The target is an HTH araC/xylS-type domain-containing protein from bacteria.

Target sequence: MLLSKSGDTLFNLADQEGRYGRIAAVLQEIHTNYSSTLNVADLANAANMSVSSFHTAFRNVTLESPIQYIKKVRLNKGRELICFQGKRVNEAADMVGYSSAAQFSREFKRQFNLAPKDAAHQAA

Starting nanobody, numbered sequentially along the chain: EVQLQASGGGLVQPGGSLRLSCAASGITISLYEMSWYRQAPGKQREVVATIFVDGYKEYQDSVEGRFTISRDMAKNTVYLQMNSLKPEDTAVYFCNAESVVTIGEEYWGQGTQVTVSS

Predicted complex (target, then binder):
């Protein structure tokens, strides 16, 4: 490996690819553990990034903030529980990691344009 | 103890402007996704604008171009500049802070009434 003005670009690309790989690992962690108490600072640390760098890198990969991404994962699973497993709204909210059924329902409706109870009626 | 103090509401004519302020204490807003919500009578509370930790901003379609969310880290305060106000903007506006450290941790301010003409 030789360093030059182009070498600085190559190091930046390699570092960026390493950061994207670490973001991919964080995504796997989120999908595996979405219902548990997740701490974004811990996720950033596991990715070997500052919180600020982590948010930027995460948005570059997913187009969303880490919190909004985690909520999307939780809400998709919540919809499955309600629509395909017949869970009640408050039960589904708890199972996917929401401590407030009201917050779950508000955010569910924002995500799906349907209240959770109406989504059960329209199960595919 | 976390407190979000929302202020700046009032009565205004259509086409007018208002600036809402949300002064936070007990938290540092740089570690929170800060949002303004509104709730009109008989309607569900809906998000109007959000400013993310990295400075990215999102707006509800109906207010984009008219409303601007901003923050002042030194004053630990979030603002909503509302221009070209319409009767449909009439609602109680709430400040919300959601932690980026502890998922699901959120705080709400007291509402401030915005009324656009009668």
């Amino acid at each position: 490996m030789l360093l030059s003005k182009s070498g600085d670009t190559l190091f930046n690309l390699a570092d960026q690819e390493g950061r994207y790989g670490r973001i991919a690992a964080v995504l796997q962690e989120i999908h595996t553990n979405y219902s548990s108490t997740l701490n974004v600072a811990d996720l950033a640390n596991a990715a070997n990034m500052s919180v600020s760098s982590f948010h930027t890198a995460f948005r570059n990969v997913t187009l969303e903030s880490p919190i909004q991404y985690i909520k999307k994962v939780r809400l998709n699973k919540g919809r499955e529980l309600i629509c395909f497993q017949g869970k009640r709204v408050n039960e589904a909210a708890d199972m996917v990691g929401y401590s407030s059924a009201a917050q779950f329902s508000r955010e569910f409706k924002r995500q799906f344009n349907l209240a959770p109870k109406d989504a059960a009626h329209q199960a595919a | 103890e976390v407190q979000l103090q929302a202020s700046g509401g009032g009565l205004v004519q259509p086409g007018g402007s208002l600036r809402l302020s949300c002064a936070a204490s007990g938290i540092t807003i740089s570690l929170y996704e800060m949002s303004w919500y509104r709730q009109a009578p008989g309607k569900q509370r809906e998000v109007v604008a959000t400013i993310f930790v990295d400075g990215y901003k999102e707006y509800q379609d109906s207010v984009e171009g008219r409303f601007t969310i901003s923050r002042d880290m030194a004053k630990n305060t979030v603002y909503l500049q509302m221009n070209s106000l319409k009767p449909e903007d009439t609602a109680v506006y709430f400040c919300n802070a959601e932690s980026v450290v502890t998922i699901g941790e959120e705080y709400w301010g007291q509402g401030t009434q915005v009324t656009v003409s009668s």

All structures and binding outcomes here are computed predictions, with no measured affinities behind them.

A quick pass on D54→T/S99→R predicted much weaker binding. In the parent, CDR2 residue D54 formed a salt bridge with the target's R59, while the nanobody's S99, in CDR3, only grazed the target's I67. The design gave no reliable bound structure. Threonine removed a complementary charge and arginine added bulk close to the target, but this pair alone could not show which mattered. The starting nanobody remained the parent.

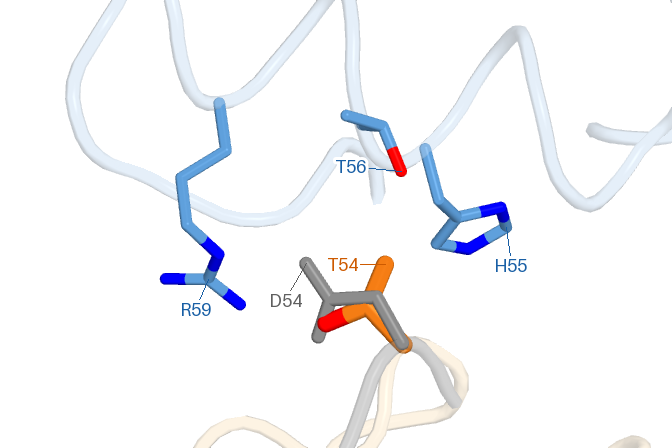
D54→T, overlaid on the parent's pose near the target's H55, T56 and R59, with the old side chain gray, the new one orange and target residues blue. In every panel, a dashed line is a polar contact in that particular model; a bond that most other predictions lack is treated as absent in the text.

Once F52→L/Y56→K was made, the modelled interaction was severely undermined. Both CDR2 rings had rested against the target, F52 on S65 and Q68, and Y56 on R59. Without them, the nanobody could not be placed with confidence. Leucine offers less flat surface than phenylalanine, and lysine would bring a positive charge next to the target's arginine, so either swap could have contributed. Neither was kept.

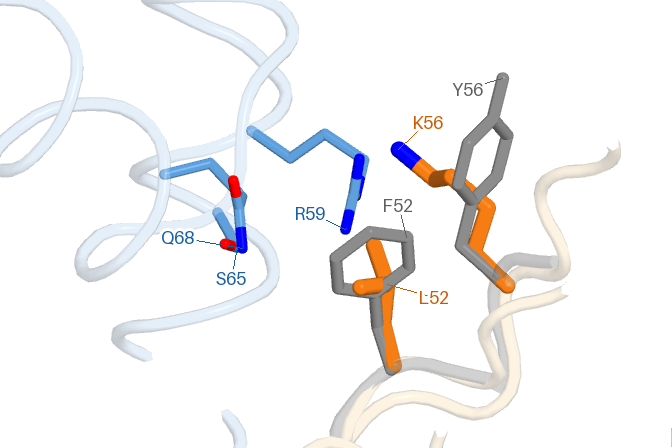
F52→L/Y56→K, overlaid on the parent's pose beside the target's R59, S65 and Q68.

Under D54→T alone, predicted binding was strongly disfavoured, and again no dependable complex emerged. This swap was therefore enough to cause a large loss without any change at nanobody position 99. Threonine can form hydrogen bonds, but it is neutral and cannot replace the salt bridge to the target's R59, which was probably the reason. The parent kept D54.

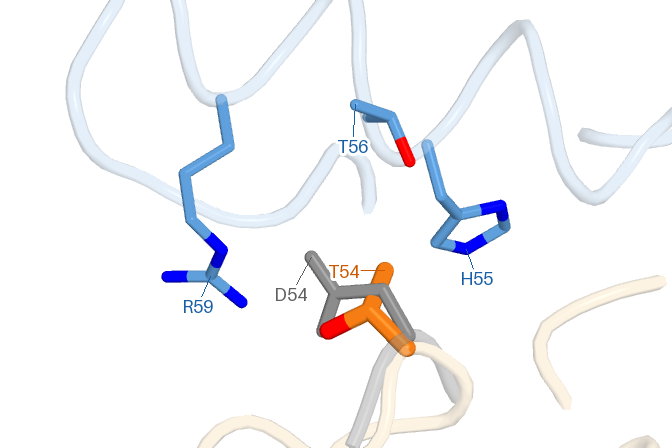
D54→T, overlaid on the parent's pose with the target's H55, T56 and R59.

With V101→S, the computed verdict was essentially no change. In CDR3, V101 had made a backbone-to-backbone hydrogen bond with the target's V40, whereas serine only brushed the target's L38, N39 and V40. Neither that bond nor the valine side chain appeared essential in this setting. The swap offered no gain and was not adopted.

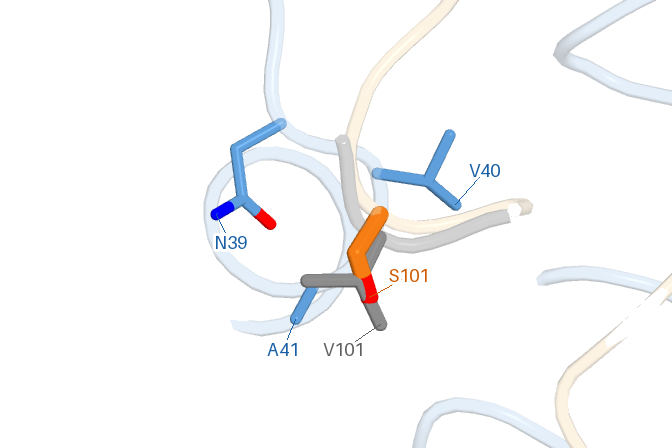
V101→S beside the target's N39, V40 and A41.

A first look at F52→Y/G104→I suggested a large loss of predicted binding. The nanobody's F52 had lain against the target's S65 and Q68, and G104 in CDR3 had made only glancing contact with the target's Q103. No trustworthy bound arrangement was found. The added hydroxyl may have lacked room, or isoleucine may have blocked a loop shape available to glycine, but the two effects could not be separated. The parent stood.

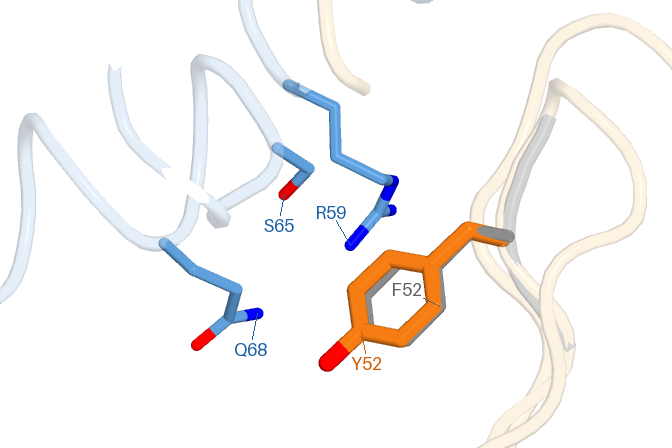
F52→Y, overlaid on the parent's pose near the target's R59, S65 and Q68.

Once V100→E was made, the predicted interaction was strengthened. This CDR3 valine had packed against the target's H55 and I67. Glutamate kept the I67 contact, added packing on V40 and formed a hydrogen bond to H55. The backbone bond with the target's V40 also moved from nanobody residue 101 to residue 100, and the backbone of G104 gained a hydrogen bond to the target's Q103. Glutamate plausibly suited the site because its carbon stem could lie against hydrophobic residues while its polar tip reached the histidine. This design became the parent.

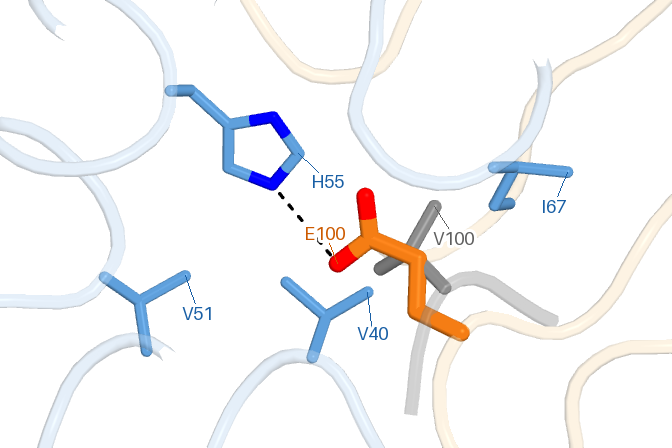
V100→E among the target's V40, V51, H55 and I67.

Under D54→A, modelled binding was heavily disfavoured. Alanine had no means of keeping the salt bridge to the target's R59, and the complex could not be modelled reliably. Two different neutral replacements had now produced large losses on their own, pointing to the negative charge as the useful feature. The V100→E design remained the parent.

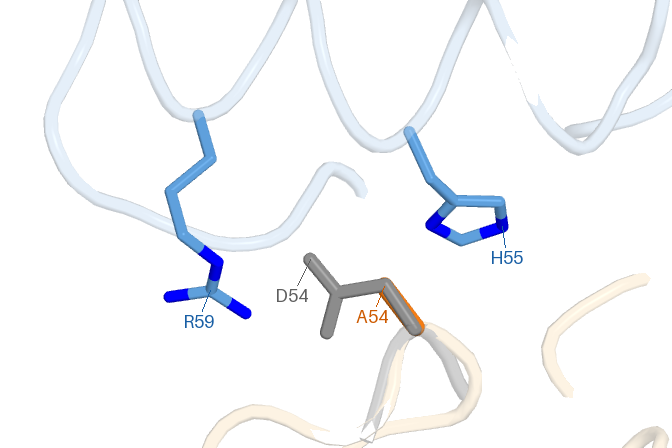
D54→A, overlaid on the parent's pose beside the target's H55 and R59.

For E98→K/T102→V, the computed verdict was severe impairment. In CDR3, E98 had formed a salt bridge with the target's K71 despite lying near the like-charged E107, while T102 had scarcely met the target's L38. The design had no well-defined binding position. Lysine might have complemented E107, but it would also have faced K71 with a like charge. That reversal was the likelier cause, although it was not tested alone. Both swaps were dropped.

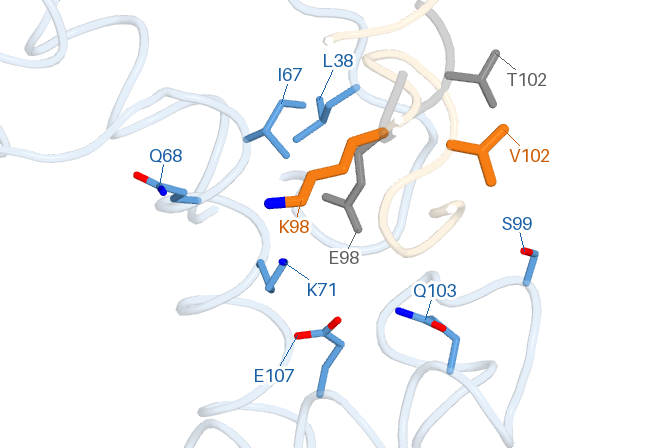
E98→K/T102→V, with target residues including L38, K71 and E107.

A quick pass on Y56→G/T102→S pointed to far weaker predicted binding. Glycine removed the whole ring that had packed on the target's R59 and would have made CDR2 more flexible. Serine merely trimmed a CDR3 residue that had slight contact with the target's L38. No convincing complex was obtained. The lost ring seemed the stronger suspect, but the pair could not establish that, and the parent was unchanged.

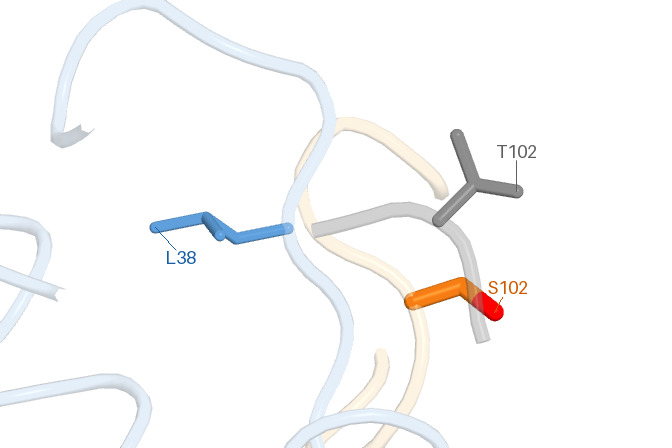
T102→S near the target's L38.

Once V53→A was made, the expected interaction was badly undermined. This CDR2 valine had packed on the target's H55, and the alanine design gave no settled bound structure. Only two methyl groups were removed, suggesting that a close fit against the histidine mattered, or that the branched side chain helped shape the loop carrying D54. Valine was retained.

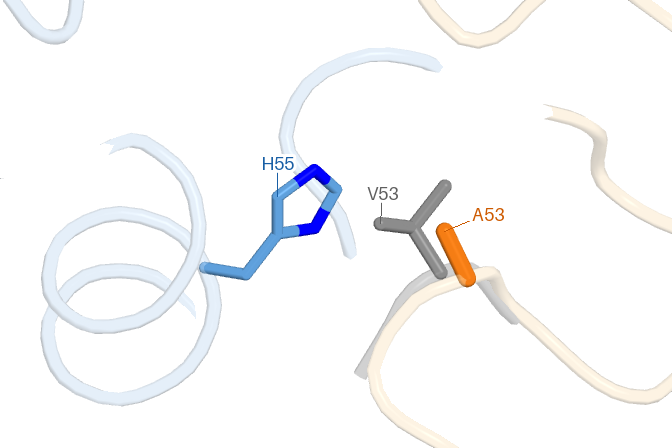
V53→A next to the target's H55.

Under V101→I, predicted binding was about the same. In this parent, V101 only skimmed the target's L38 and N39, and isoleucine did likewise. The extra carbon apparently found no useful surface to cover, consistent with the earlier tolerance of serine. The parent kept valine.

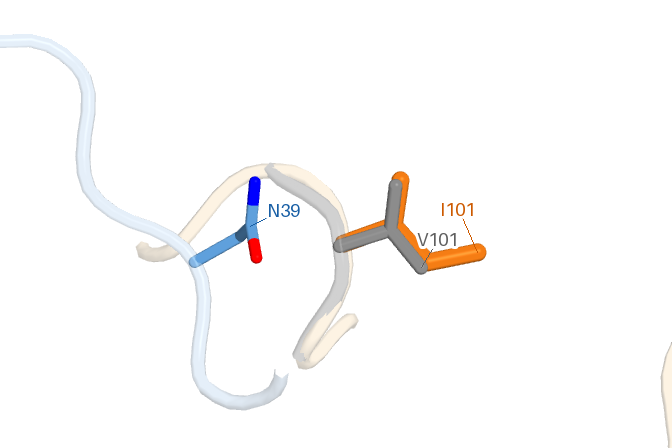
V101→I beside the target's N39.

With Y56→L, the modelled verdict was a large impairment. The CDR2 tyrosine had packed on the target's R59, but leucine made no lasting contact with the target. The interface also shifted elsewhere. The nanobody's E33 lost its packing on the target's I67, and framework residues Y37 and Q44 lost their hydrogen bonds to the target's R110 and K109, respectively. New contacts from the nanobody's T50, D54 and V101 did not compensate. An aromatic face can lie against arginine's flat charged group in a way leucine cannot, which may explain why hydrophobicity alone was insufficient. The swap was not kept.

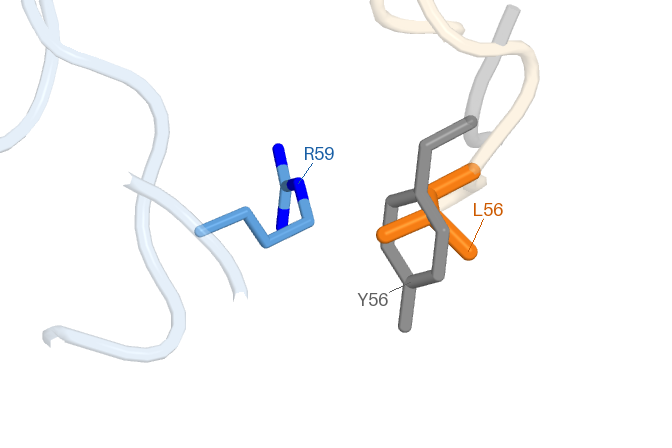
Y56→L beside the target's R59.

A first look at E58→R/I103→V suggested an improvement in predicted binding. In CDR2, E58 had made no persistent target contact. Arginine formed a salt bridge with the target's E64 and a hydrogen bond to the backbone of L63, although it also came near the positive R59. In CDR3, valine kept the isoleucine's backbone bond with the target's L38 and its packing on L38, I67 and I70. It gave up contact with V40 but gained a hydrogen bond from its backbone to the target's R74. The new charge pair and the reseated hydrophobic residue were both plausible contributors, and neither was isolated. Both were carried into the new parent.

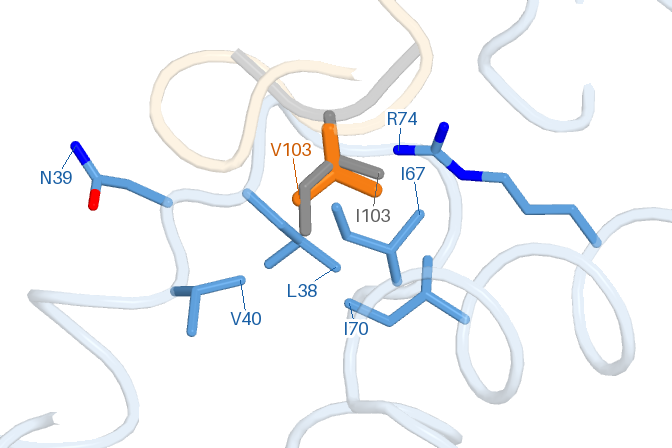
I103→V among the target's L38, N39, V40, I67, I70 and R74.

Once V101→N was made, the computed interaction was sharply weakened. The backbone of V101 had been hydrogen bonded to the target's N39. Asparagine instead made a backbone-to-backbone bond with the target's V40 and further bonds to the backbones of V40 and A41. Meanwhile, the nanobody's E100 lost its own backbone bond with V40 and its packing on V40 and I67. Unlike the tolerated serine and isoleucine, asparagine seemed to gain hydrogen bonds at the expense of a more valuable neighbour. The parent was retained.

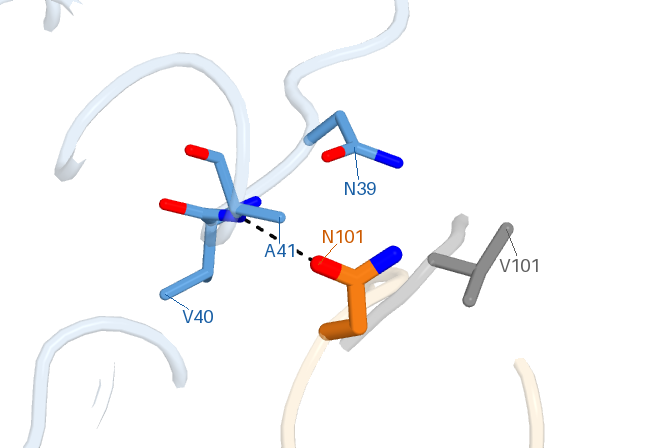
V101→N beside the target's N39, V40 and A41.

Under S99→G, predicted binding was favoured. Serine and glycine each made only marginal contact with the target's I67. Elsewhere, the nanobody's F52, D54 and E98 lost packing on the target's R59, H55 and I67, respectively, so the contacts did not explain the gain. Glycine may have let CDR3 adopt a less strained shape, but that was conjecture. This design became the parent.

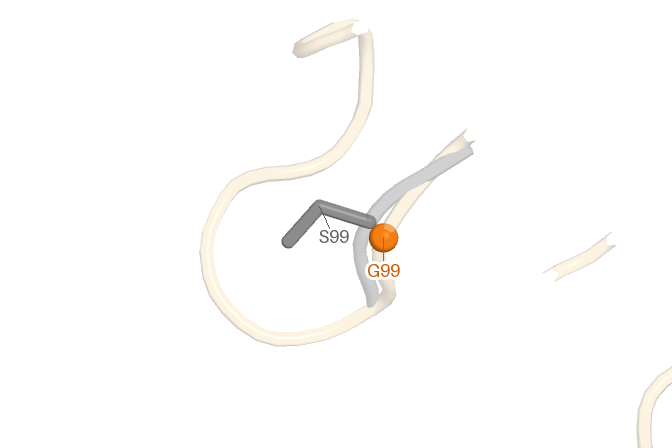
S99→G, with no target residue close enough to be drawn.

For E106→G, the computed verdict was a major impairment. The nanobody's E106, in CDR3, had packed on the target's Q103 and formed a salt bridge with its R106, while sitting near the like-charged E107. Glycine held no steady contact. The nanobody's neighbouring E105 took over both the packing and the salt bridge, but its Q44, E100 and V101 lost contacts with the target's K109, I67 and N39, respectively. The substitute bridge apparently came with a poorer fit overall, perhaps because glycine loosened the loop. The parent kept E106.

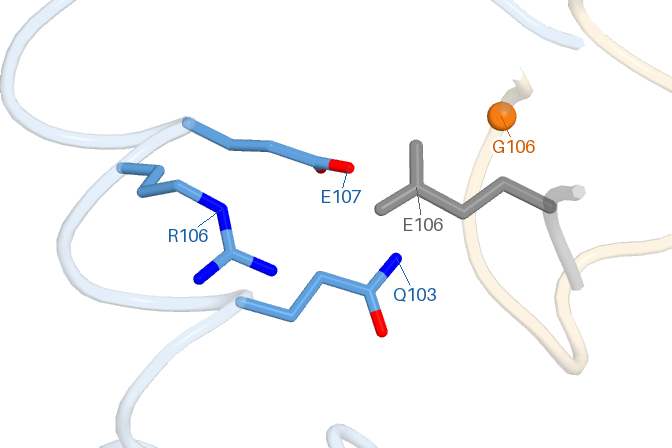
E106→G near the target's Q103, R106 and E107.

A quick pass on E100→V/V101→E predicted weaker binding. The pair moved the glutamate one step along CDR3. Valine at 100 still packed on the target's H55, but lost the hydrogen bond to it and the contacts with V40 and I67. Glutamate at 101 packed on the target's N39 and bonded to the backbones of V40 and A41, much as asparagine had. Some contacts appeared elsewhere, while the nanobody's E33, Y37 and Q44 lost theirs with the target's I67, R110 and K109. The swaps could not be weighed separately, but together they suggested that the acid's exact position mattered. They were not adopted.

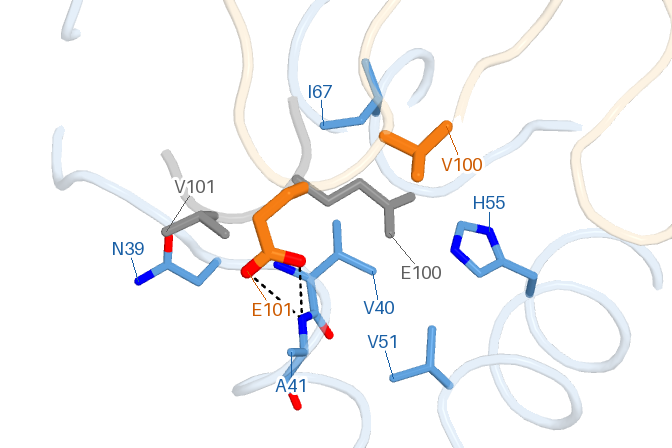
E100→V/V101→E among the target's N39, V40, A41, V51, H55 and I67.

The best design overall carried E58→R/S99→G/V100→E/I103→V. It was predicted to bind far better than the starting nanobody, and its interface was modelled with confidence.

Final sequence: EVQLQASGGGLVQPGGSLRLSCAASGITISLYEMSWYRQAPGKQREVVATIFVDGYKRYQDSVEGRFTISRDMAKNTVYLQMNSLKPEDTAVYFCNAEGEVTVGEEYWGQGTQVTVSS

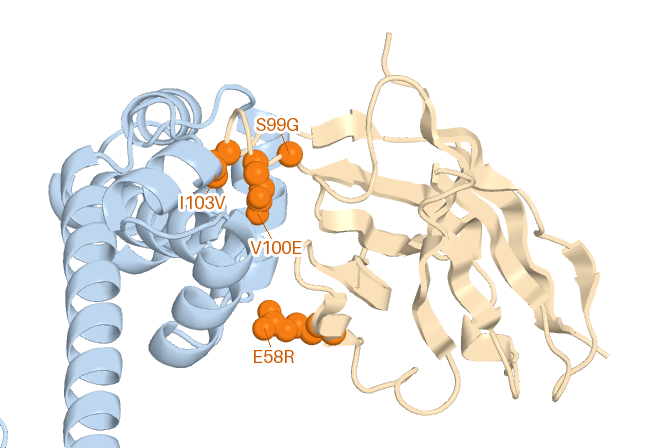
The final complex, with the target pale blue, the nanobody pale orange and the side chains that differ from the start shown as orange spheres.

The predictions favour a binder whose CDR2 fits closely against the target helix bearing H55 and R59, with valine at 53, an acid at 54 and an aromatic ring at 56. Single swaps that shrank, neutralised or removed these features were all very costly. In CDR3, the predictions favour glutamate at 100 to reach the target's H55 while packing on V40 and I67, glycine at 99, and an acid at 106 facing the target's R106.

With less direct evidence, they also favour an acid at 98 for the target's K71, arginine at 58 for its E64, phenylalanine at 52 against its S65, glycine at 104, and a branched hydrophobic residue at 103 against its L38, I67 and I70. These positions were changed only in pairs. The nanobody's E33 in CDR1 and framework Y37 and Q44 were never varied, but their modelled hydrogen bonds, to the target's S65 and Q68, R110 and K109 respectively, seem worth preserving. Position 101 tolerated serine and isoleucine, but side chains there that compete for the target's V40 and A41 backbone look best avoided, as do new contacts that displace established ones.